Designing a minibinder against a WGR domain-containing protein

The starting design is a 65-residue minibinder that lays a strand, a helix and its tail against a WGR domain-containing protein from a Caldilineaceae bacterium.

Target sequence, possibly one domain of the protein: MNSYHFINHSDGHRAGRTYSVWMQPNLFGKWVVVRVHGGRSRAAVMIVTVVENREAGERLIRQICRMRALHGYDAQASHNLST

Starting design: MDELYYKVLDYLKSKLPGEDFKLSLDKENGEYIVEYDGEEMYFKDDPEYAIESAELVADHILGLD

The predicted pose of the binder on its target:
Amino acid sequence: MNSYHFINHSDGHRAGRTYSVWMQPNLFGKWVVVRVHGGRSRAAVMIVTVVENREAGERLIRQICRMRALHGYDAQASHNLST
Amino acid sequence: MDELYYKVLDYLKSKLPGEDFKLSLDKENGEYIVEYDGEEMYFKDDPEYAIESAELVADHILGLD
């Protein structure tokens, strides 16, 4: 399962904020999209969104990642290998 | 009711006028829970960080995160 991690390097309101997102099954067998939105301090909020199925969760994660880029977040390094 | 609970509630109401959210405290786990539009948002009931956490919640609800 893939997770995506971001940090905001812009100035102003969002400076230093962090954002993580992934998808997992919950205890009832439903898919959830989980977000952790962190402030510059130790403040953090976990946001849980139940989705109808895996495909809906994947669509939501793509939308979240696009919006993070528009709000000035930079993706953290990921391990990507191409042949 | 805890004094921190009302500080958090007042803060959220000030940032989200007219928004229909519910704030509760899970005393067993020491977390605030905000319910809005079918989502649940959790943060610690830590007096040092709770207002900054509530700001993060409000930003999420308003699409400013």

The binder's third strand pairs with a target strand, its Glu40 and Tyr42 making backbone hydrogen bonds to target Val48 and Met46. Its second helix lies across the target's surface from His37 to Ile47, and its tail reaches target Arg14, Tyr19 and Arg68. Structures and outcomes alike are computed, with every verdict coming from a prediction and none from an assay. Each round alters the parent sequence, meaning the best design so far.

Q: How does Glu39Trp/Leu64Gln alter the interaction with the target?

A: The predicted interaction is diminished. On the binder's third strand, Glu39 forms a salt bridge with target Arg35 and a hydrogen bond to target Thr49. Tryptophan still touches that threonine but makes neither bond. In the tail, Gln64 keeps the backbone bond to target Arg14, while nearby binder Asp59 loses hold of target His13. The missing polar contacts plausibly explain the decline.

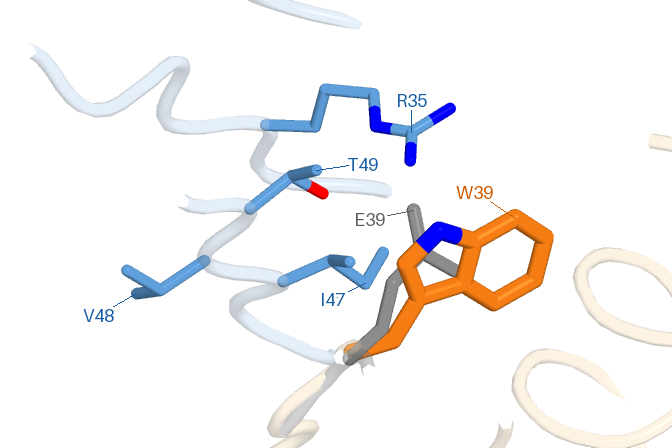
Glu39Trp, with the old side chain gray, the new one orange, and target Arg35, Ile47, Val48 and Thr49 blue. Throughout, dashed lines are the polar contacts of just the one model drawn; the description keeps to bonds found in a majority of the models.

Q: What does Glu39Tyr/Asp65Leu do to the strength of the complex?

A: It weakens the modelled complex. Tyr39 rests on target Ile47 and gives up the glutamate's bonds, and the strand pairing at target Val48 is lost. At the binder's tip, Asp65 has a salt bridge to target Arg68 and a hydrogen bond to target Tyr19, neither of which leucine's hydrocarbon side chain can supply. New packing apparently fails to compensate.

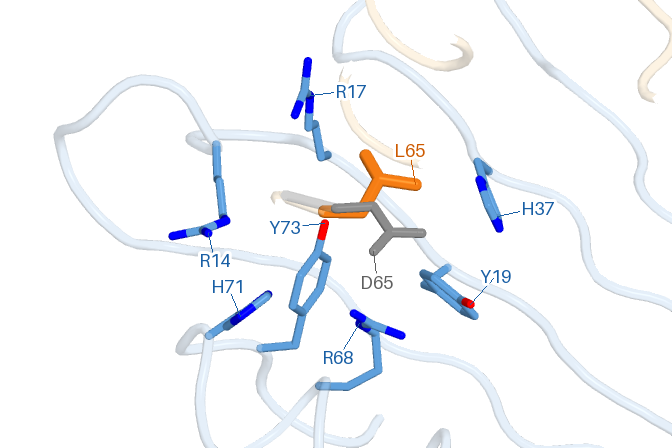
Asp65Leu among target residues including Arg14, Tyr19, His37 and Arg68.

Q: Suppose someone claims that Glu55Asp/Leu56Val binds better than the parent sequence. Agree or disagree?

A: Disagree; it is predicted to bind worse. From the second helix, Leu56 spreads over target Arg17, His37, Gly38, Gly39, Ala43, Ala44 and Val45. The shorter valine reaches only His37 and Val45 of that patch. Asp55 gains a salt bridge to target Arg17, but this seems a poor trade for the lost coverage.

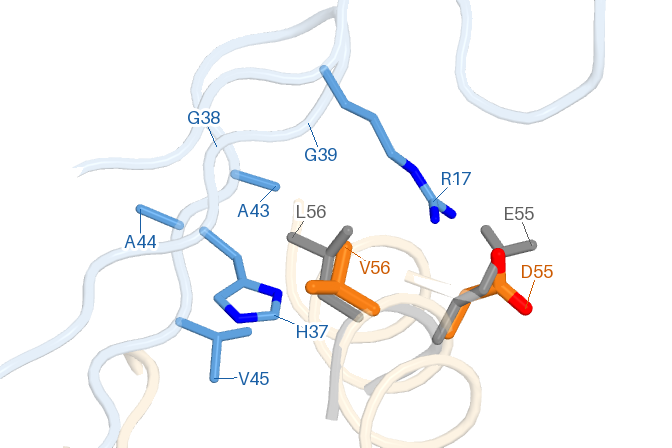
Glu55Asp/Leu56Val with target residues including Arg17, His37 and Val45.

Q: Can you help me understand the effect of Leu4Arg/Glu48Lys on recognition of the target?

A: Predicted recognition improves, and both replacements enter the parent sequence. Binder position 4 is in the first helix and position 48 in a loop. Neither has a lasting contact with the target before or after, so the contacts do not explain the gain.

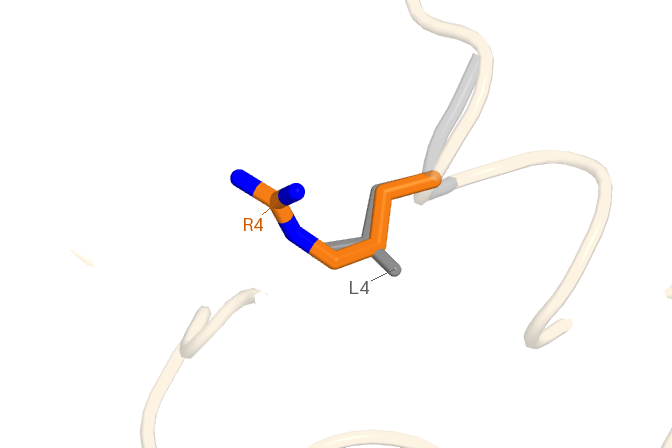
Leu4Arg, with no target residue near enough to be drawn.

Q: How does Ser53Ile/Leu56Met, in the second helix, change the interaction?

A: The computed interaction is diminished. Ile53 settles against target Ala43, which serine only grazes. Met56 covers most of leucine's patch but misses target Arg17, and binder Tyr49 slips off target Arg42. The bulkier residue at 53 or the more flexible one at 56 may disturb the fit.

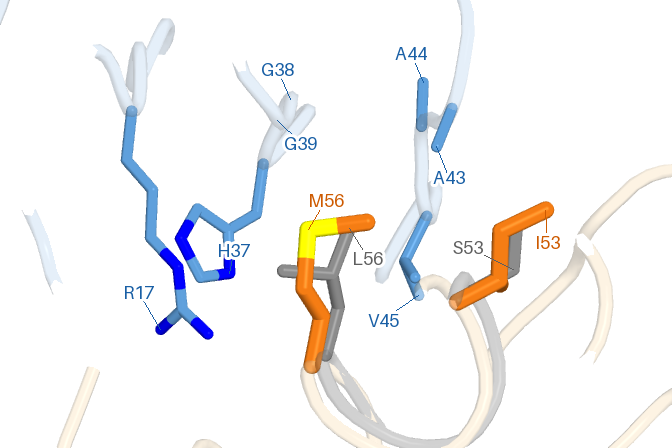
Ser53Ile/Leu56Met with target residues including Arg17, His37 and Ala43.

Q: What happens to the strength of the complex with Glu55Met/Val57Phe?

A: Its predicted strength falls sharply. Binder position 55 stays at the fringe of the interface. Val57, on the same helix, sits against target Val45, yet the larger phenylalanine hardly meets it. Binder Asp65 also loses target Tyr19, suggesting that the ring may shift how the helix and tail lie.

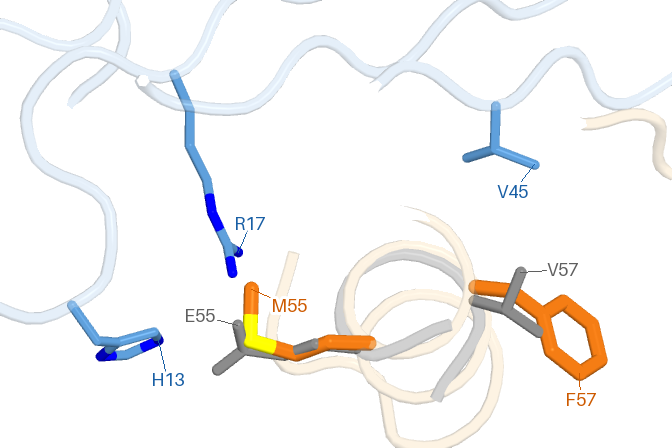
Glu55Met/Val57Phe with target His13, Arg17 and Val45.

Q: Would you agree that Glu39Asp/Val57Tyr makes a better binder than the parent sequence?

A: No, it is expected to bind far worse. Asp39 keeps the charge but, one carbon shorter, loses the bonds to target Arg35 and Thr49. Tyr57 still touches target Val45, while binder Met41 no longer does. Too little reach at one site and too much bulk at the other could both contribute.

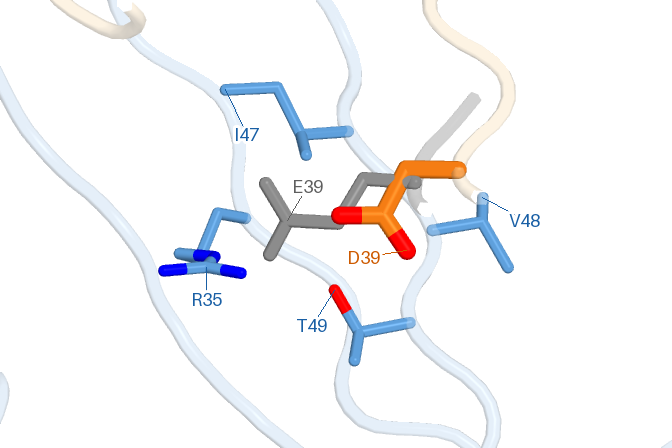
Glu39Asp with target Arg35, Ile47, Val48 and Thr49.

Q: I wonder how Glu52Asp/Asp65Arg affects recognition. What would you expect?

A: Modelled recognition suffers greatly. Shortening Glu52 in the second helix removes its hydrogen bond to target Ser41. Arg65 still bonds to target Tyr19, but the salt bridge gives way to a positive charge close to target Arg35 and Arg68. Repulsion is a likely part of the cost.

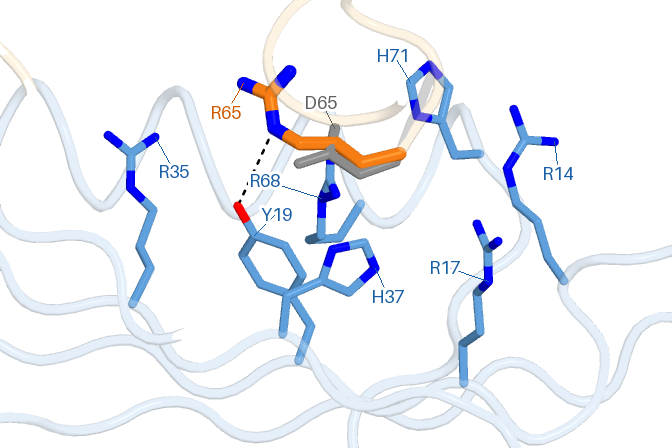
Asp65Arg among target residues including Tyr19, Arg35 and Arg68.

Q: How does Tyr49Phe/Glu52His alter the interaction?

A: It leaves the predicted interaction about the same, and the parent sequence stays. In the binder's loop, Phe49 keeps tyrosine's contacts with target Ser41 and Arg42, though not Ala43. His52 drops the hydrogen bond to target Ser41. That bond and the tyrosine hydroxyl therefore look dispensable, at least in this pairing.

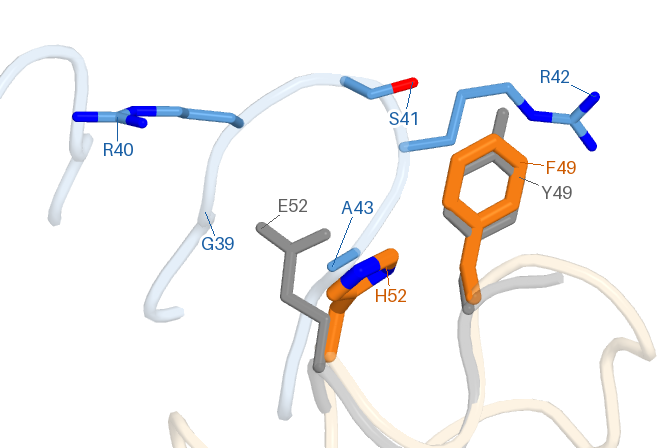
Tyr49Phe/Glu52His beside the target loop from Gly39 to Ala43.

Q: What does Leu56Ile/Leu64Ile do to the strength of the complex?

A: It weakens it, by prediction. Ile64 preserves the backbone bond to target Arg14, but Ile56 retains only target His37 and Val45, and binder Asp65 loses target Tyr19. Isoleucine matches leucine in size but branches nearer the backbone, as valine does, so shape probably matters at 56.

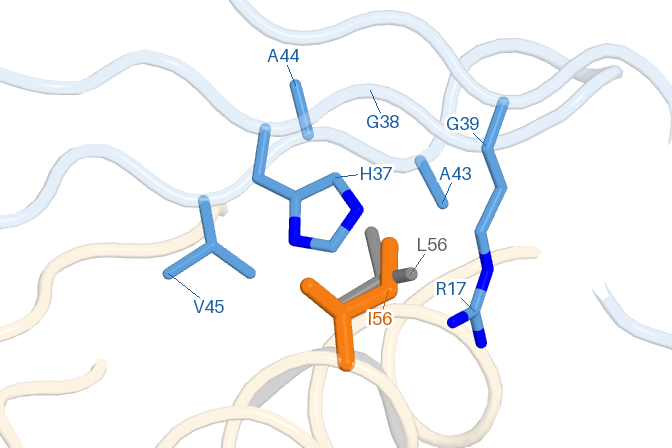
Leu56Ile with target residues including His37, Gly38, Gly39 and Val45.

Q: The claim is that Glu40Val/Leu56Ser outdoes the parent sequence. Do you agree?

A: I disagree; its computed binding is worse. Val40 maintains the strand's backbone bond to target Val48. Small, polar Ser56 merely brushes the patch that leucine covers, which makes it the likelier cause.

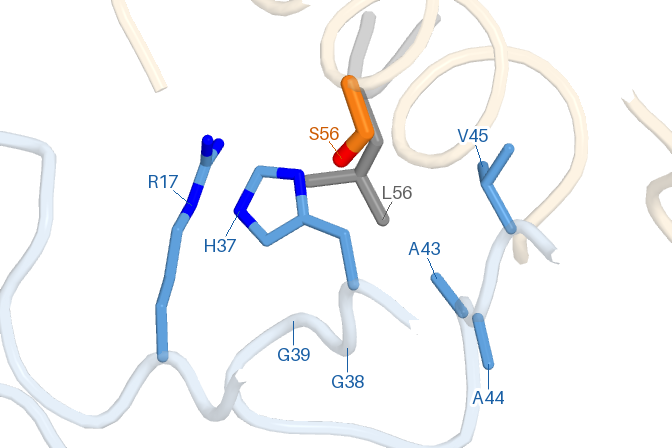
Leu56Ser with target residues including Arg17, His37 and Val45.

Q: How well does the binder recognise the target after Gly63Lys/Leu64Lys?

A: Predicted recognition suffers. These tail positions keep their faint contact with target His71 and their backbone bond to target Arg14, respectively. Their neighbour Asp65, however, leaves target Tyr19 and gains salt bridges to target Arg14 and Arg17. The lysines may rearrange the tail, and their charge may sit poorly near so many arginines.

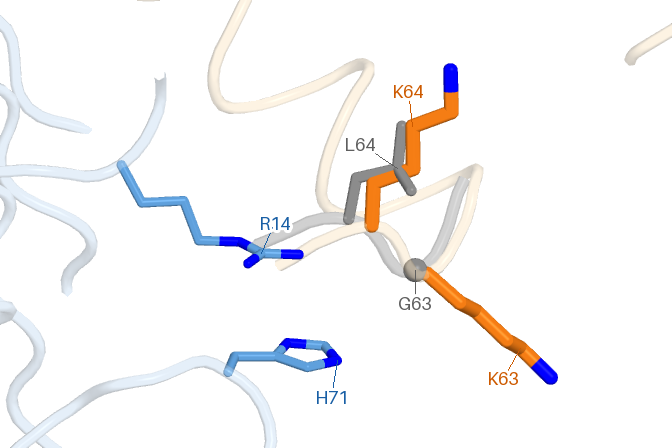
Gly63Lys/Leu64Lys with target Arg14 and His71.

Q: What change in the interaction follows from Glu40Lys/Leu64Gln?

A: The modelled interaction is diminished. Gln64 again holds the backbone bond to target Arg14. Lys40 loses the one to target Val48, and binder Glu39 no longer nestles against target Thr49, which suggests that this end of the paired strand loosens.

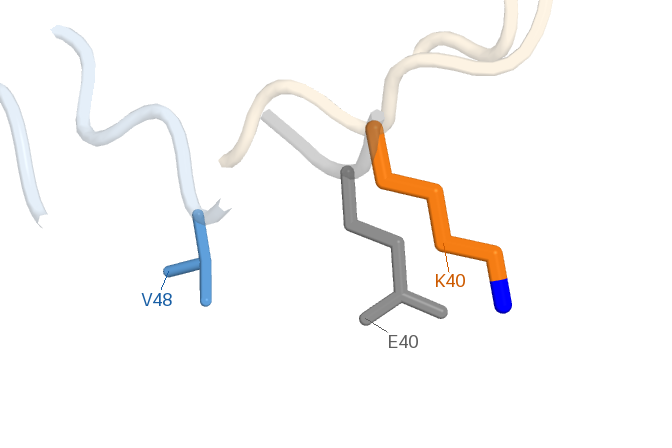
Glu40Lys beside target Val48.

Q: What does Glu52Asn/Leu56Gln do to the complex?

A: It greatly weakens it in the prediction. Asn52 loses the hydrogen bond to target Ser41. Gln56 gains one to the backbone of target Ala43 but surrenders much of leucine's packing, and binder Met41 parts from target Val45. A polar amide seems a poor substitute for a close nonpolar fit.

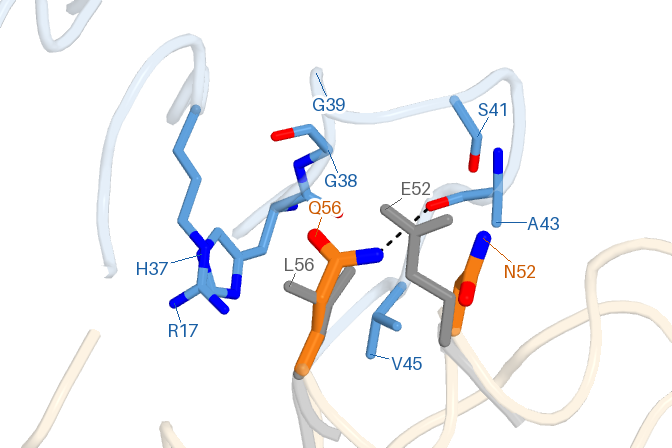
Glu52Asn/Leu56Gln with target residues including His37, Ser41, Ala43 and Val45.

Q: Leu56Ile/Asp65Leu is a better binder than the parent sequence: agree or disagree?

A: Disagree; it is predicted to bind far worse. Ile56 again misses target Arg17, Gly38 and Gly39. Leu65 lies against target Tyr19 and His37, but without aspartate's side-chain hydrogen bond or its salt bridge to target Arg68. The losses at helix and tail may add together.

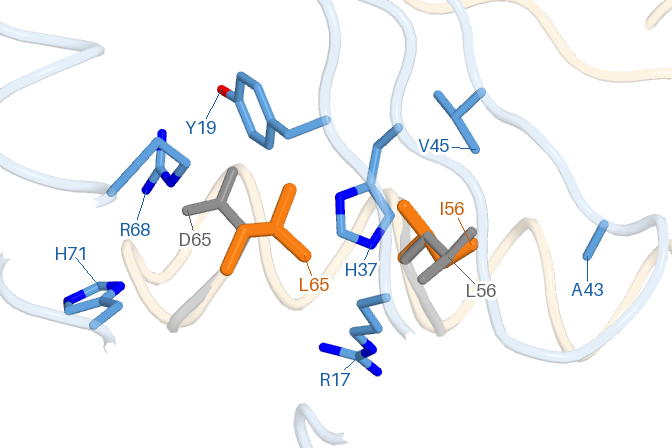
Leu56Ile/Asp65Leu with target residues including Tyr19, His37, Val45 and Arg68.

Q: Could you talk me through the effect of Glu52Gln/Val57Trp on recognition?

A: Computed recognition suffers badly. Gln52 keeps the hydrogen bond to target Ser41, though it leaves target Ala43. Trp57 touches target Val45, but binder Met41 and Leu56 both lose that residue, as though the large ring crowds them away.

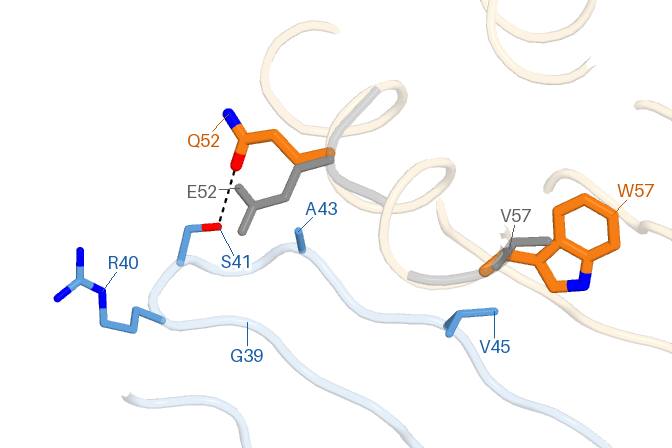
Glu52Gln/Val57Trp with target residues including Ser41, Ala43 and Val45.

Q: How does Glu40Thr/Asp45Thr alter the interaction?

A: The predicted interaction is enhanced, and both replacements are carried forward. Thr40 keeps the backbone bond to target Val48, while binder loop position 45 has no persistent target contact as either residue. Threonine suits strands and may steady the pairing, but the contacts at these positions do not explain the gain or show which replacement supplies it.

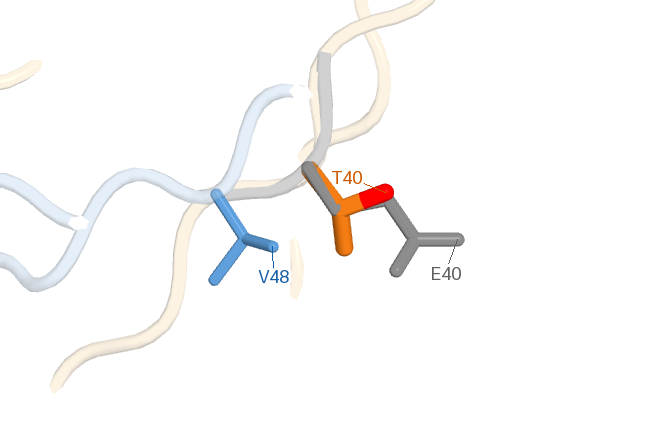
Glu40Thr beside target Val48.

The best design overall carries Leu4Arg/Glu40Thr/Asp45Thr/Glu48Lys. It is predicted to bind better than the starting design, and its interface is modelled with confidence.

Final design: MDERYYKVLDYLKSKLPGEDFKLSLDKENGEYIVEYDGETMYFKTDPKYAIESAELVADHILGLD

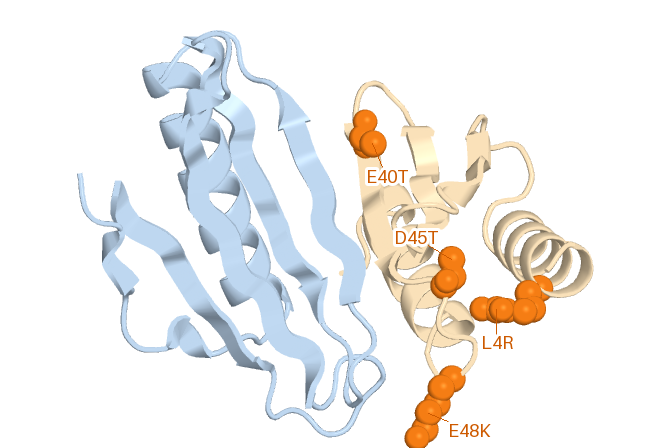
The whole final complex, with the target pale blue, the binder pale orange and the side chains that differ from the start as orange spheres.

What, then, does this target want from a binder? Since replacements come in pairs, lessons about single positions are inferences. The predictions favor a strand paired through binder positions 40 and 42 with target Val48 and Met46, with threonine welcome at 40 and the nonpolar Met41 and Phe43 against target Val45. On the helix they favor leucine at 56, spanning the target's patch of glycines and alanines, and a compact valine at 57. Around this core they favor acids facing the target's arginines: Glu39 for Arg35, Asp65 for Arg68, and Asp59, never varied here, for Arg17.

Binder positions 49 and 52 tolerate some change, and positions off the interface are worth exploring. The predictions argue against aromatic rings at 57, departures from leucine's shape at 56, shortening or removing the acid at 39, and a nonpolar or positive residue at 65. Less clearly, they also disfavor lysine at 40 or in the tail, and replacing Leu64.